The target was a bacterial L-2-amino-thiazoline-4-carboxylic acid hydrolase.

Target sequence: MTMLGNLNTILPEPVSDENEEVILDLLKRKVKGAAEIAVLLLNAMEERFGPEAREVVRQMGAGRSPTPRENAGEPESDLQEFCAQMEKNAAGSHTLERVTDEPDRIGYLFTRCLWAEAFLELGERELGLVMCASDKPTIKSHNPRLGFARTKMIMNGDDACDHVFFVEK

Starting minibinder sequence: MDFEFSDEDFAEAKELAMELMKYMSENNGSDEEVAKYFLKSMEEADEDDEEELMKKVVLLLNAYLNVSKIFLMSPEEVFEFLSSFS

This is the structural model for those sequences.
Amino acid sequence: MTMLGNLNTILPEPVSDENEEVILDLLKRKVKGAAEIAVLLLNAMEERFGPEAREVVRQMGAGRSPTPRENAGEPESDLQEFCAQMEKNAAGSHTLERVTDEPDRIGYLFTRCLWAEAFLELGERELGLVMCASDKPTIKSHNPRLGFARTKMIMNGDDACDHVFFVEK
Amino acid sequence: MDFEFSDEDFAEAKELAMELMKYMSENNGSDEEVAKYFLKSMEEADEDDEEELMKKVVLLLNAYLNVSKIFLMSPEEVFEFLSSFS
């Protein structure tokens, strides 16, 4: 599955393979631009507040508490809804594939992440990890009876991310 | 690190992140305009509230990362952009 293949699953009309290089270049530029802004902001904060700013940002990402949405529904239904939306949201920056698909458990293999490419190229892996750390709080915010796990991260140098979203027992 | 954030802090940071997104959309993702907006916000803050300012800008950065992580180019925008190359 290519990144264009994932993107074509959500486009009104599919884009032909002959345009794949142009599309990928645009997606890379958009993601890298956003990552560069994040790095610029972090550097400005460090200049303004001193080196402690980087540590506070790192700890914030790791310690963020979820705020559940008001109308959390049935966990299995909410799991399916969350994952369908996550796939759409990820299609422009990731290559991903469902590898487990059960009513109470959906597993993914991410083989490419433009965010990881951008932050690693910028030498800001720790800031990139702040972004990755949001995955668990985000699904908890959607429904607190849902869980998240992974054992591999592209941002840490692994070949893939193996995200699993599931209903907590 | 025991930096605590209130619901009001998060609400304010989300509001700033939405303004930043709006700047990105209106300026075709111009990094310079976004950086100017953020830096201006830090310069205009009350110096007596240094800790409060740090909390807000840390939340803004975190909100920006979360918003940016969500692919914001809608399928319609991608299609329209690609059509301009034909």
């Amino acid at each position: 599955m290519t990144m264009l293949g994932n993107l074509n699953t959500i486009l009104p009309e599919p884009v032909s393979d002959e345009n794949e290089e142009v599309i990928l270049d645009l997606l890379k530029r958009k993601v890298k631009g956003a990552a560069e802004i994040a790095v610029l902001l972090l550097n400005a904060m460090e200049e303004r507040f001193g080196p402690e700013a980087r540590e506070v940002v790192r700890q914030m990402g790791a310690g963020r508490s979820p705020t559940p949405r008001e109308n959390a529904g049935e966990p299995e239904s909410d799991l399916q809804e969350f994952c369908a939306q996550m796939e759409k949201n990820a299609a422009g920056s990731h290559t991903l594939e469902r590898v487990t698909d059960e009513p109470d458990r959906i597993g993914y293999l991410f083989t490419r992440c433009l965010w990881a490419e951008a932050f690693l190229e910028l030498g800001e892996r720790e800031l990139g990890l702040v972004m990755c750390a949001s995955d668990k709080p985000t699904i908890k915010s959607h429904n607190p009876r849902l869980g998240f796990a992974r054992t591999k991260m592209i941002m840490n140098g692994d070949d893939a991310c193996d995200h699993v979203f599931f209903v907590e027992k | 690190m025991d930096f605590e954030f209130s619901d009001e802090d998060f609400a304010e940071a989300k509001e700033l992140a939405m303004e930043l997104m709006k700047y990105m959309s209106e300026n075709n993702g111009s990094d310079e305009e976004v950086a100017k907006y953020f830096l201006k916000s830090m310069e205009e803050a009350d110096e007596d509230d240094e800790e409060e300012l740090m909390k807000k800008v840390v939340l803004l950065l975190n909100a920006y990362l979360n918003v940016s992580k969500i692919f914001l180019m809608s399928p319609e925008e991608v299609f329209e952009f690609l059509s301009s190359f034909s």

All structures and binding effects here were computed rather than measured.

## Mutant 1: positions 42, 65 and 73

The mutant carrying p.Met42Gln, p.Leu65Phe and p.Met73Tyr was predicted to bind less tightly than the starting binder, which remained the working design. Originally, binder Met42 lay against target Ala44, Leu65 against target Val130 and Met131, and loop residue Met73 against target Lys30. The mutant could not be placed reliably, so its contacts were unknown, and no single replacement could be blamed.

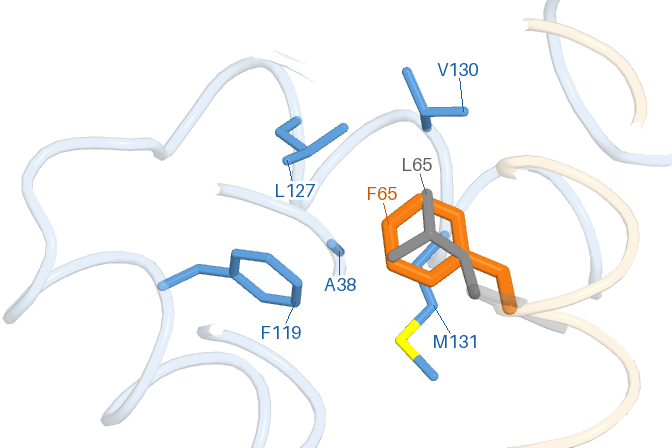
Close-up of p.Leu65Phe, with the old side chain gray, the new one orange, and target residues including Val130 and Met131 blue. Only one of the repeated predictions is pictured each time, with dashes for its possible hydrogen bonds; only those that persist from model to model count as bonds in the text.

## Mutant 2: positions 38 and 75

With p.Phe38Val and p.Pro75Val, predicted affinity held steady, and neither was kept. In binder helix 2, Val38 retained target Leu41 but lost Met45. In helix 4, Val75 retained target Ile10 but lost Leu11. Some hydrophobic packing was apparently dispensable, or was offset by shifts such as binder Phe79 reaching target Leu11.

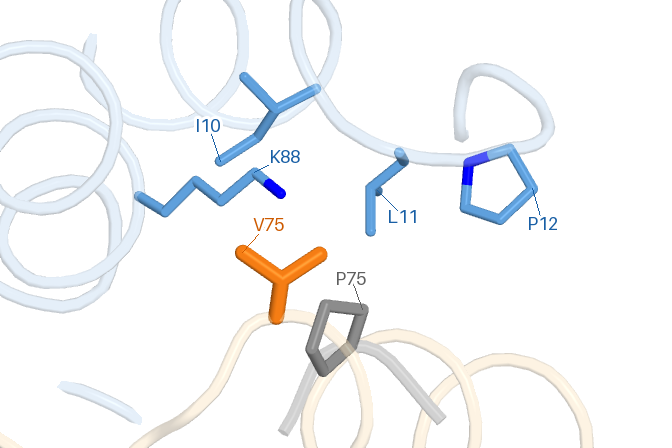
The p.Pro75Val replacement beside target Ile10, Leu11, Pro12 and Lys88.

## Mutant 3: position 65

Relative to the working design, modelled binding deteriorated sharply with p.Leu65Arg, which was dropped. The helix 3 leucine had rested on target Val130 and Met131, whereas the mutant had no dependable binding geometry. Burying a charge against that nonpolar surface was probably too costly.

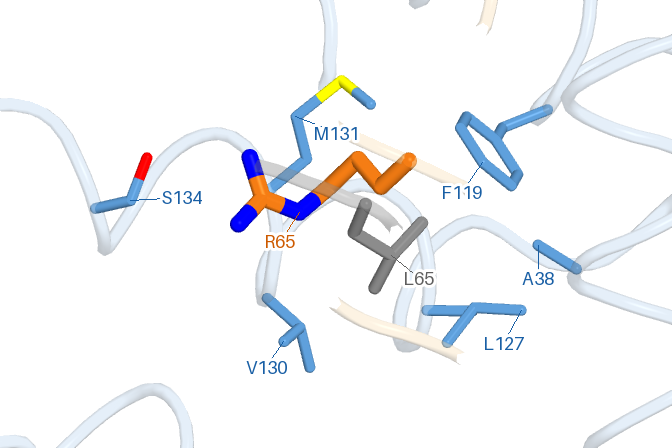
The p.Leu65Arg mutant laid onto the earlier pose, near target Leu127, Val130 and Met131.

## Mutant 4: position 66

Putting p.Asn66Asp in the binder gave a better predicted binder, which became the working design. This helix 3 position traded a hydrogen bond to target Ser134 for a salt bridge with target Arg64. Since aspartate is about the size of asparagine, the complementary charge was the likely reason.

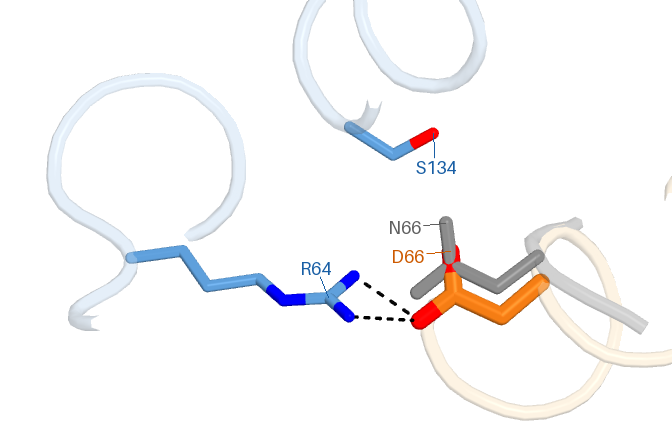
The p.Asn66Asp replacement with target Arg64 and Ser134.

## Mutant 5: position 82

Taken alone, p.Leu82Phe was expected to bind about as tightly as the working design, and it was not kept. Both side chains reached from helix 4 to target Val15 and Ile23, so the larger ring found no new partner.

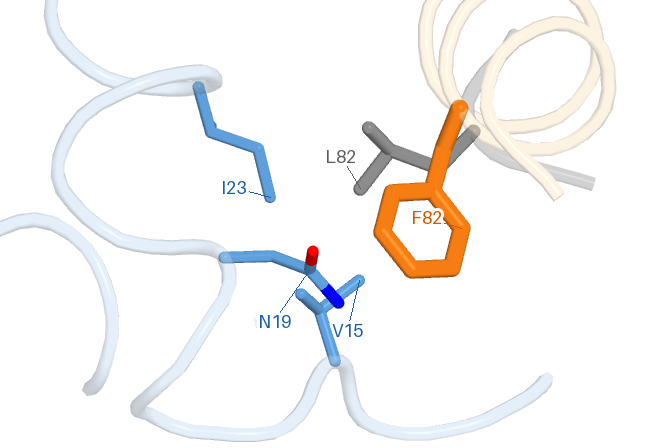
The p.Leu82Phe replacement near target Val15, Asn19 and Ile23.

## Mutant 6: position 65

For p.Leu65Asp, computed affinity declined steeply, and leucine stayed. In place of its packing on target Val130 and Met131, no trustworthy arrangement emerged. With both charge signs now heavily penalized, the likely problem was charge itself in a hydrophobic site.

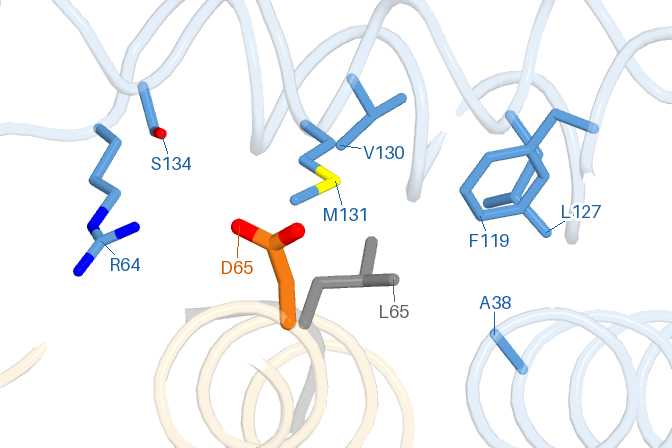
The p.Leu65Asp replacement amid target residues including Phe119, Val130 and Met131.

## Mutant 7: positions 50, 65 and 81

With p.Glu50Tyr, p.Leu65Val and p.Phe81Glu, predicted binding was essentially unchanged, and none was carried forward. Binder Tyr50 gave up the salt bridge to target Arg48 but packed against target Phe49 and hydrogen-bonded to its backbone. Binder Val65 kept target Met131 and lost Val130, while Glu81 stayed on target Leu26 and added a salt bridge to target Lys30. Gains and losses may have cancelled, but a smaller nonpolar residue at 65 was tolerated in this company.

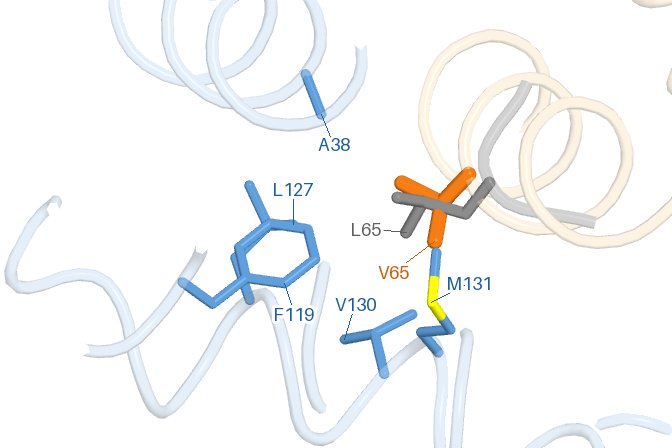
The p.Leu65Val replacement facing target Leu127, Val130 and Met131.

## Mutant 8: positions 77 and 85

Together, p.Glu77Ala and p.Phe85His made a better predicted binder, and both helix 4 replacements were kept. Position 77 had no consistent target contact before or after. Binder His85 settled against target Leu26, which phenylalanine had only grazed. Elsewhere, binder Lys36 gained a salt bridge to target Glu47, and binder Met73 reached target Val31 and Gly92. The benefit may have been partly indirect and could not be assigned to either replacement.

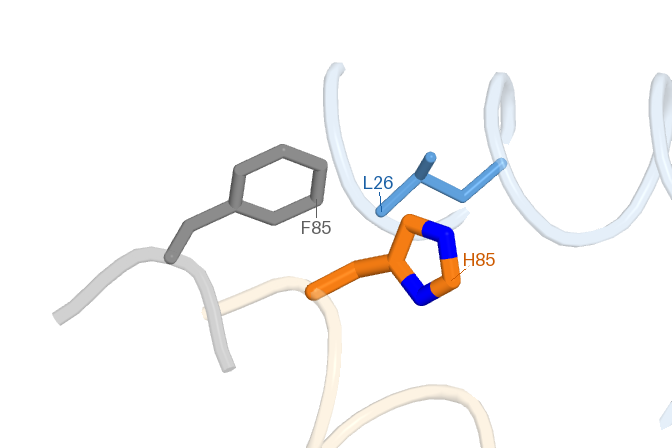
The p.Phe85His replacement beside target Leu26, with the old binder laid onto the new pose.

## Mutant 9: positions 10, 66 and 79

The mutant with p.Phe10Tyr, p.Asp66Glu and p.Phe79Gln was predicted to bind more tightly and became the working design. In helix 1, Tyr10 kept target Arg64 and added Met60. Binder Asp66 had by now only brushed target Ser134 and Thr138; the longer glutamate recovered the Arg64 salt bridge and leaned on Ser134. Binder Gln79 lost target Leu11, kept Pro12 and hydrogen-bonded to the backbone of Ile10, something a phenyl ring cannot do. Any of these could have contributed.

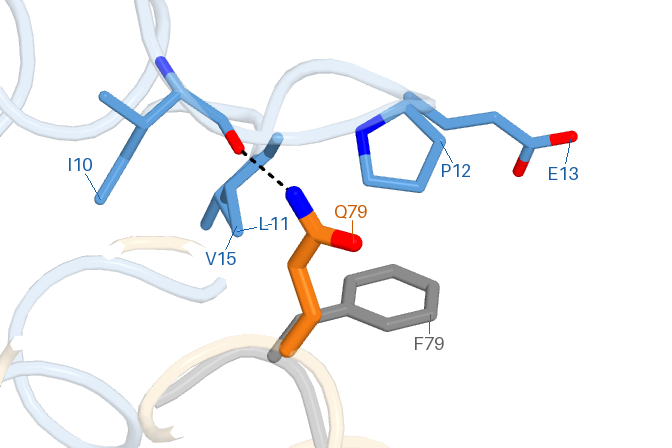
The p.Phe79Gln replacement alongside target Ile10, Leu11 and Pro12.

## Mutant 10: positions 32 and 58

For p.Glu32Arg with p.Val58Ala, modelled affinity stayed level, and the pair was left behind. Binder Arg32 lost the glutamate's contact with target Leu40. In helix 3, Ala58 still touched target Val56 and Val57 but no longer Met45 or Met60. New contacts, including binder Lys55 on target Met60, may have compensated.

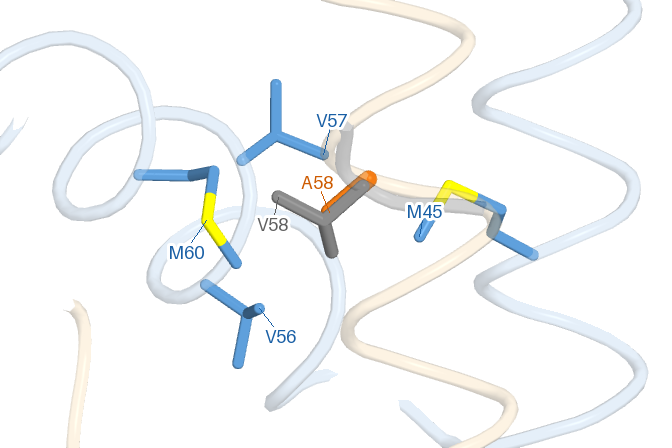
The p.Val58Ala replacement with target Met45, Val56, Val57 and Met60.

## Mutant 11: positions 31 and 53

Relative to the working design, p.Asp31Ser with p.Leu53Gln improved computed binding, and both were adopted. In helix 2, Ser31 stayed against target Ile37 and added a hydrogen bond to the backbone of target Gly33. In helix 3, Gln53 exchanged packing on target Phe49 for a hydrogen bond to target Arg48. Neutral polar groups seemed to suit these sites, although this mutant did not separate their effects.

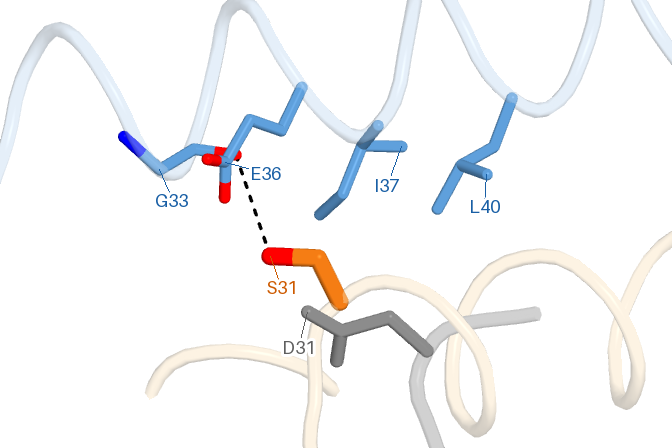
The p.Asp31Ser replacement near target Gly33, Glu36, Ile37 and Leu40.

## Mutant 12: positions 35 and 72

Introducing p.Ala35Trp and p.Leu72His gave a poorer predicted binder, so both were discarded. Binder Ala35 had sat against target Leu40 and Leu41, whereas tryptophan met Ala44 instead. Binder Leu72 had spanned target Lys30, Ala34 and Trp115, of which histidine retained only Ala34. Excess bulk at 35, lost nonpolar packing at 72, or both could have been responsible.

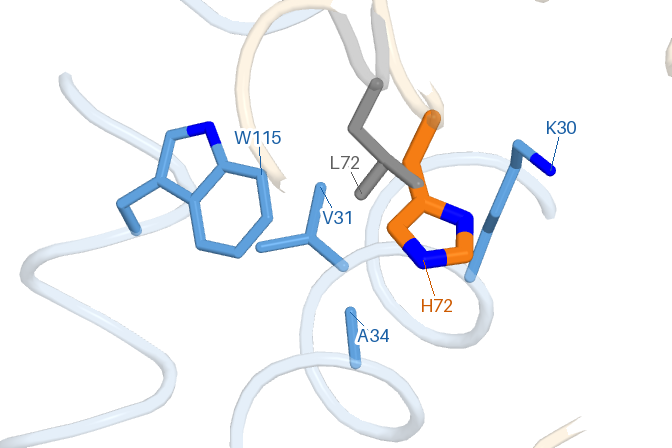
The p.Leu72His replacement among target Lys30, Val31, Ala34 and Trp115.

## Mutant 13: position 54

On its own, p.Met54Leu was predicted to tighten binding, and it joined the working design. The helix 3 methionine had touched target Met45, Phe49, Ala53 and Val56, while leucine touched only Phe49. Binder Val34 gained target Leu40 and Leu41, and binder Phe38 gained target Ala44, but other contacts disappeared. Helix 2 may have seated better, though the contacts did not clearly explain the gain.

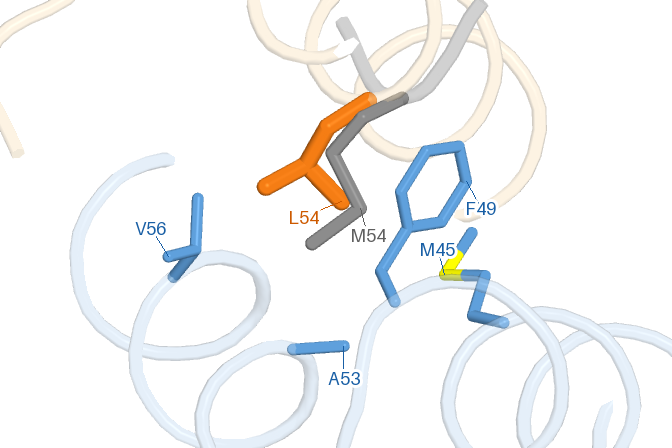
The p.Met54Leu replacement with target Met45, Phe49, Ala53 and Val56.

## Mutant 14: position 72

For p.Leu72Gln, predicted affinity declined, and leucine was retained. Glutamine kept target Trp115 but exchanged Lys30 for Ala34, and binder Ser68, a turn away in helix 3, lost its own contact with Trp115. A polar amide was probably a poorer partner than leucine for the indole ring and the lysine's aliphatic stem.

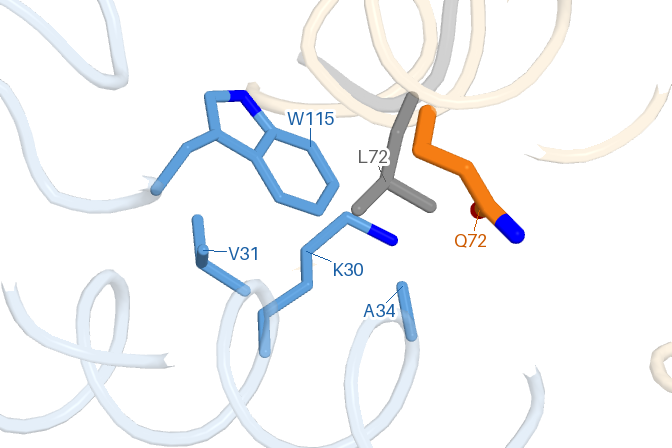
The p.Leu72Gln replacement among target Lys30, Val31, Ala34 and Trp115.

## Mutant 15: position 31

With the reversion p.Ser31Asp, modelled binding deteriorated relative to the working design, so serine stayed. By this stage binder Ser31 only skimmed target Leu40, whereas aspartate put a negative charge near target Glu36. This suggested that serine's value lay more in avoiding repulsion than in its earlier hydrogen bond.

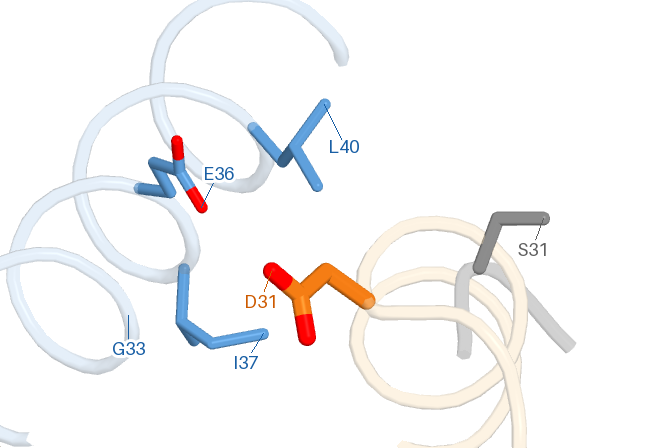
The p.Ser31Asp replacement near target Glu36 and Leu40, with the old binder laid onto the new pose.

## The resulting design and what the target favored

The best design was mutant 13, predicted to bind far better than the start and with a confidently modelled interface. It carried p.Phe10Tyr, p.Asp31Ser, p.Leu53Gln, p.Met54Leu, p.Asn66Glu (by way of aspartate), p.Glu77Ala, p.Phe79Gln and p.Phe85His.

Final sequence: MDFEFSDEDYAEAKELAMELMKYMSENNGSSEEVAKYFLKSMEEADEDDEEEQLKKVVLLLNAYLEVSKIFLMSPEAVQEFLSSHS

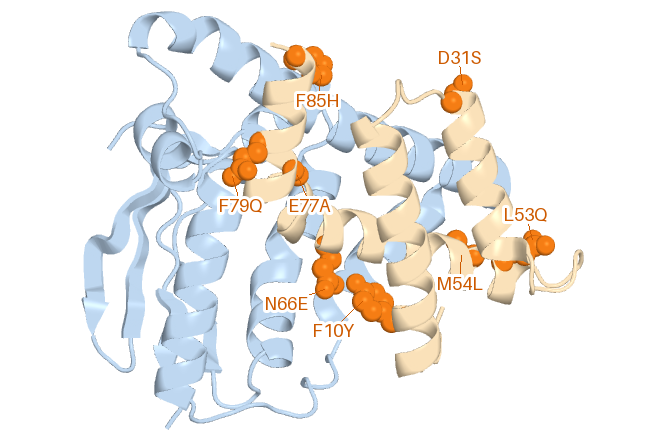
The whole final complex, with the target pale blue, the binder pale orange and side chains that differ from the start as orange spheres.

The predictions favored a hydrophobic core along binder helix 3. Its Leu61 and Tyr64, neither of them varied, lay against the target helix around Ala38. Binder Leu65 covered target Leu127, Val130 and Met131, Leu72 met target Lys30 and Trp115, and leucine was preferred to methionine at 54, beside target Phe49.

Around that core, the predictions favored matched electrostatics: an acidic residue at binder position 66 for target Arg64, and a neutral serine at 31 near target Glu36. Binder Gln53 and Gln79 supplied hydrogen bonds, and Tyr10 and His85 added packing, though each was supported only in combination with other replacements.

The main things to avoid were a charge of either sign at binder position 65, a polar residue at 72 and aspartate at 31. Extra aromatic bulk at 82 brought no predicted benefit.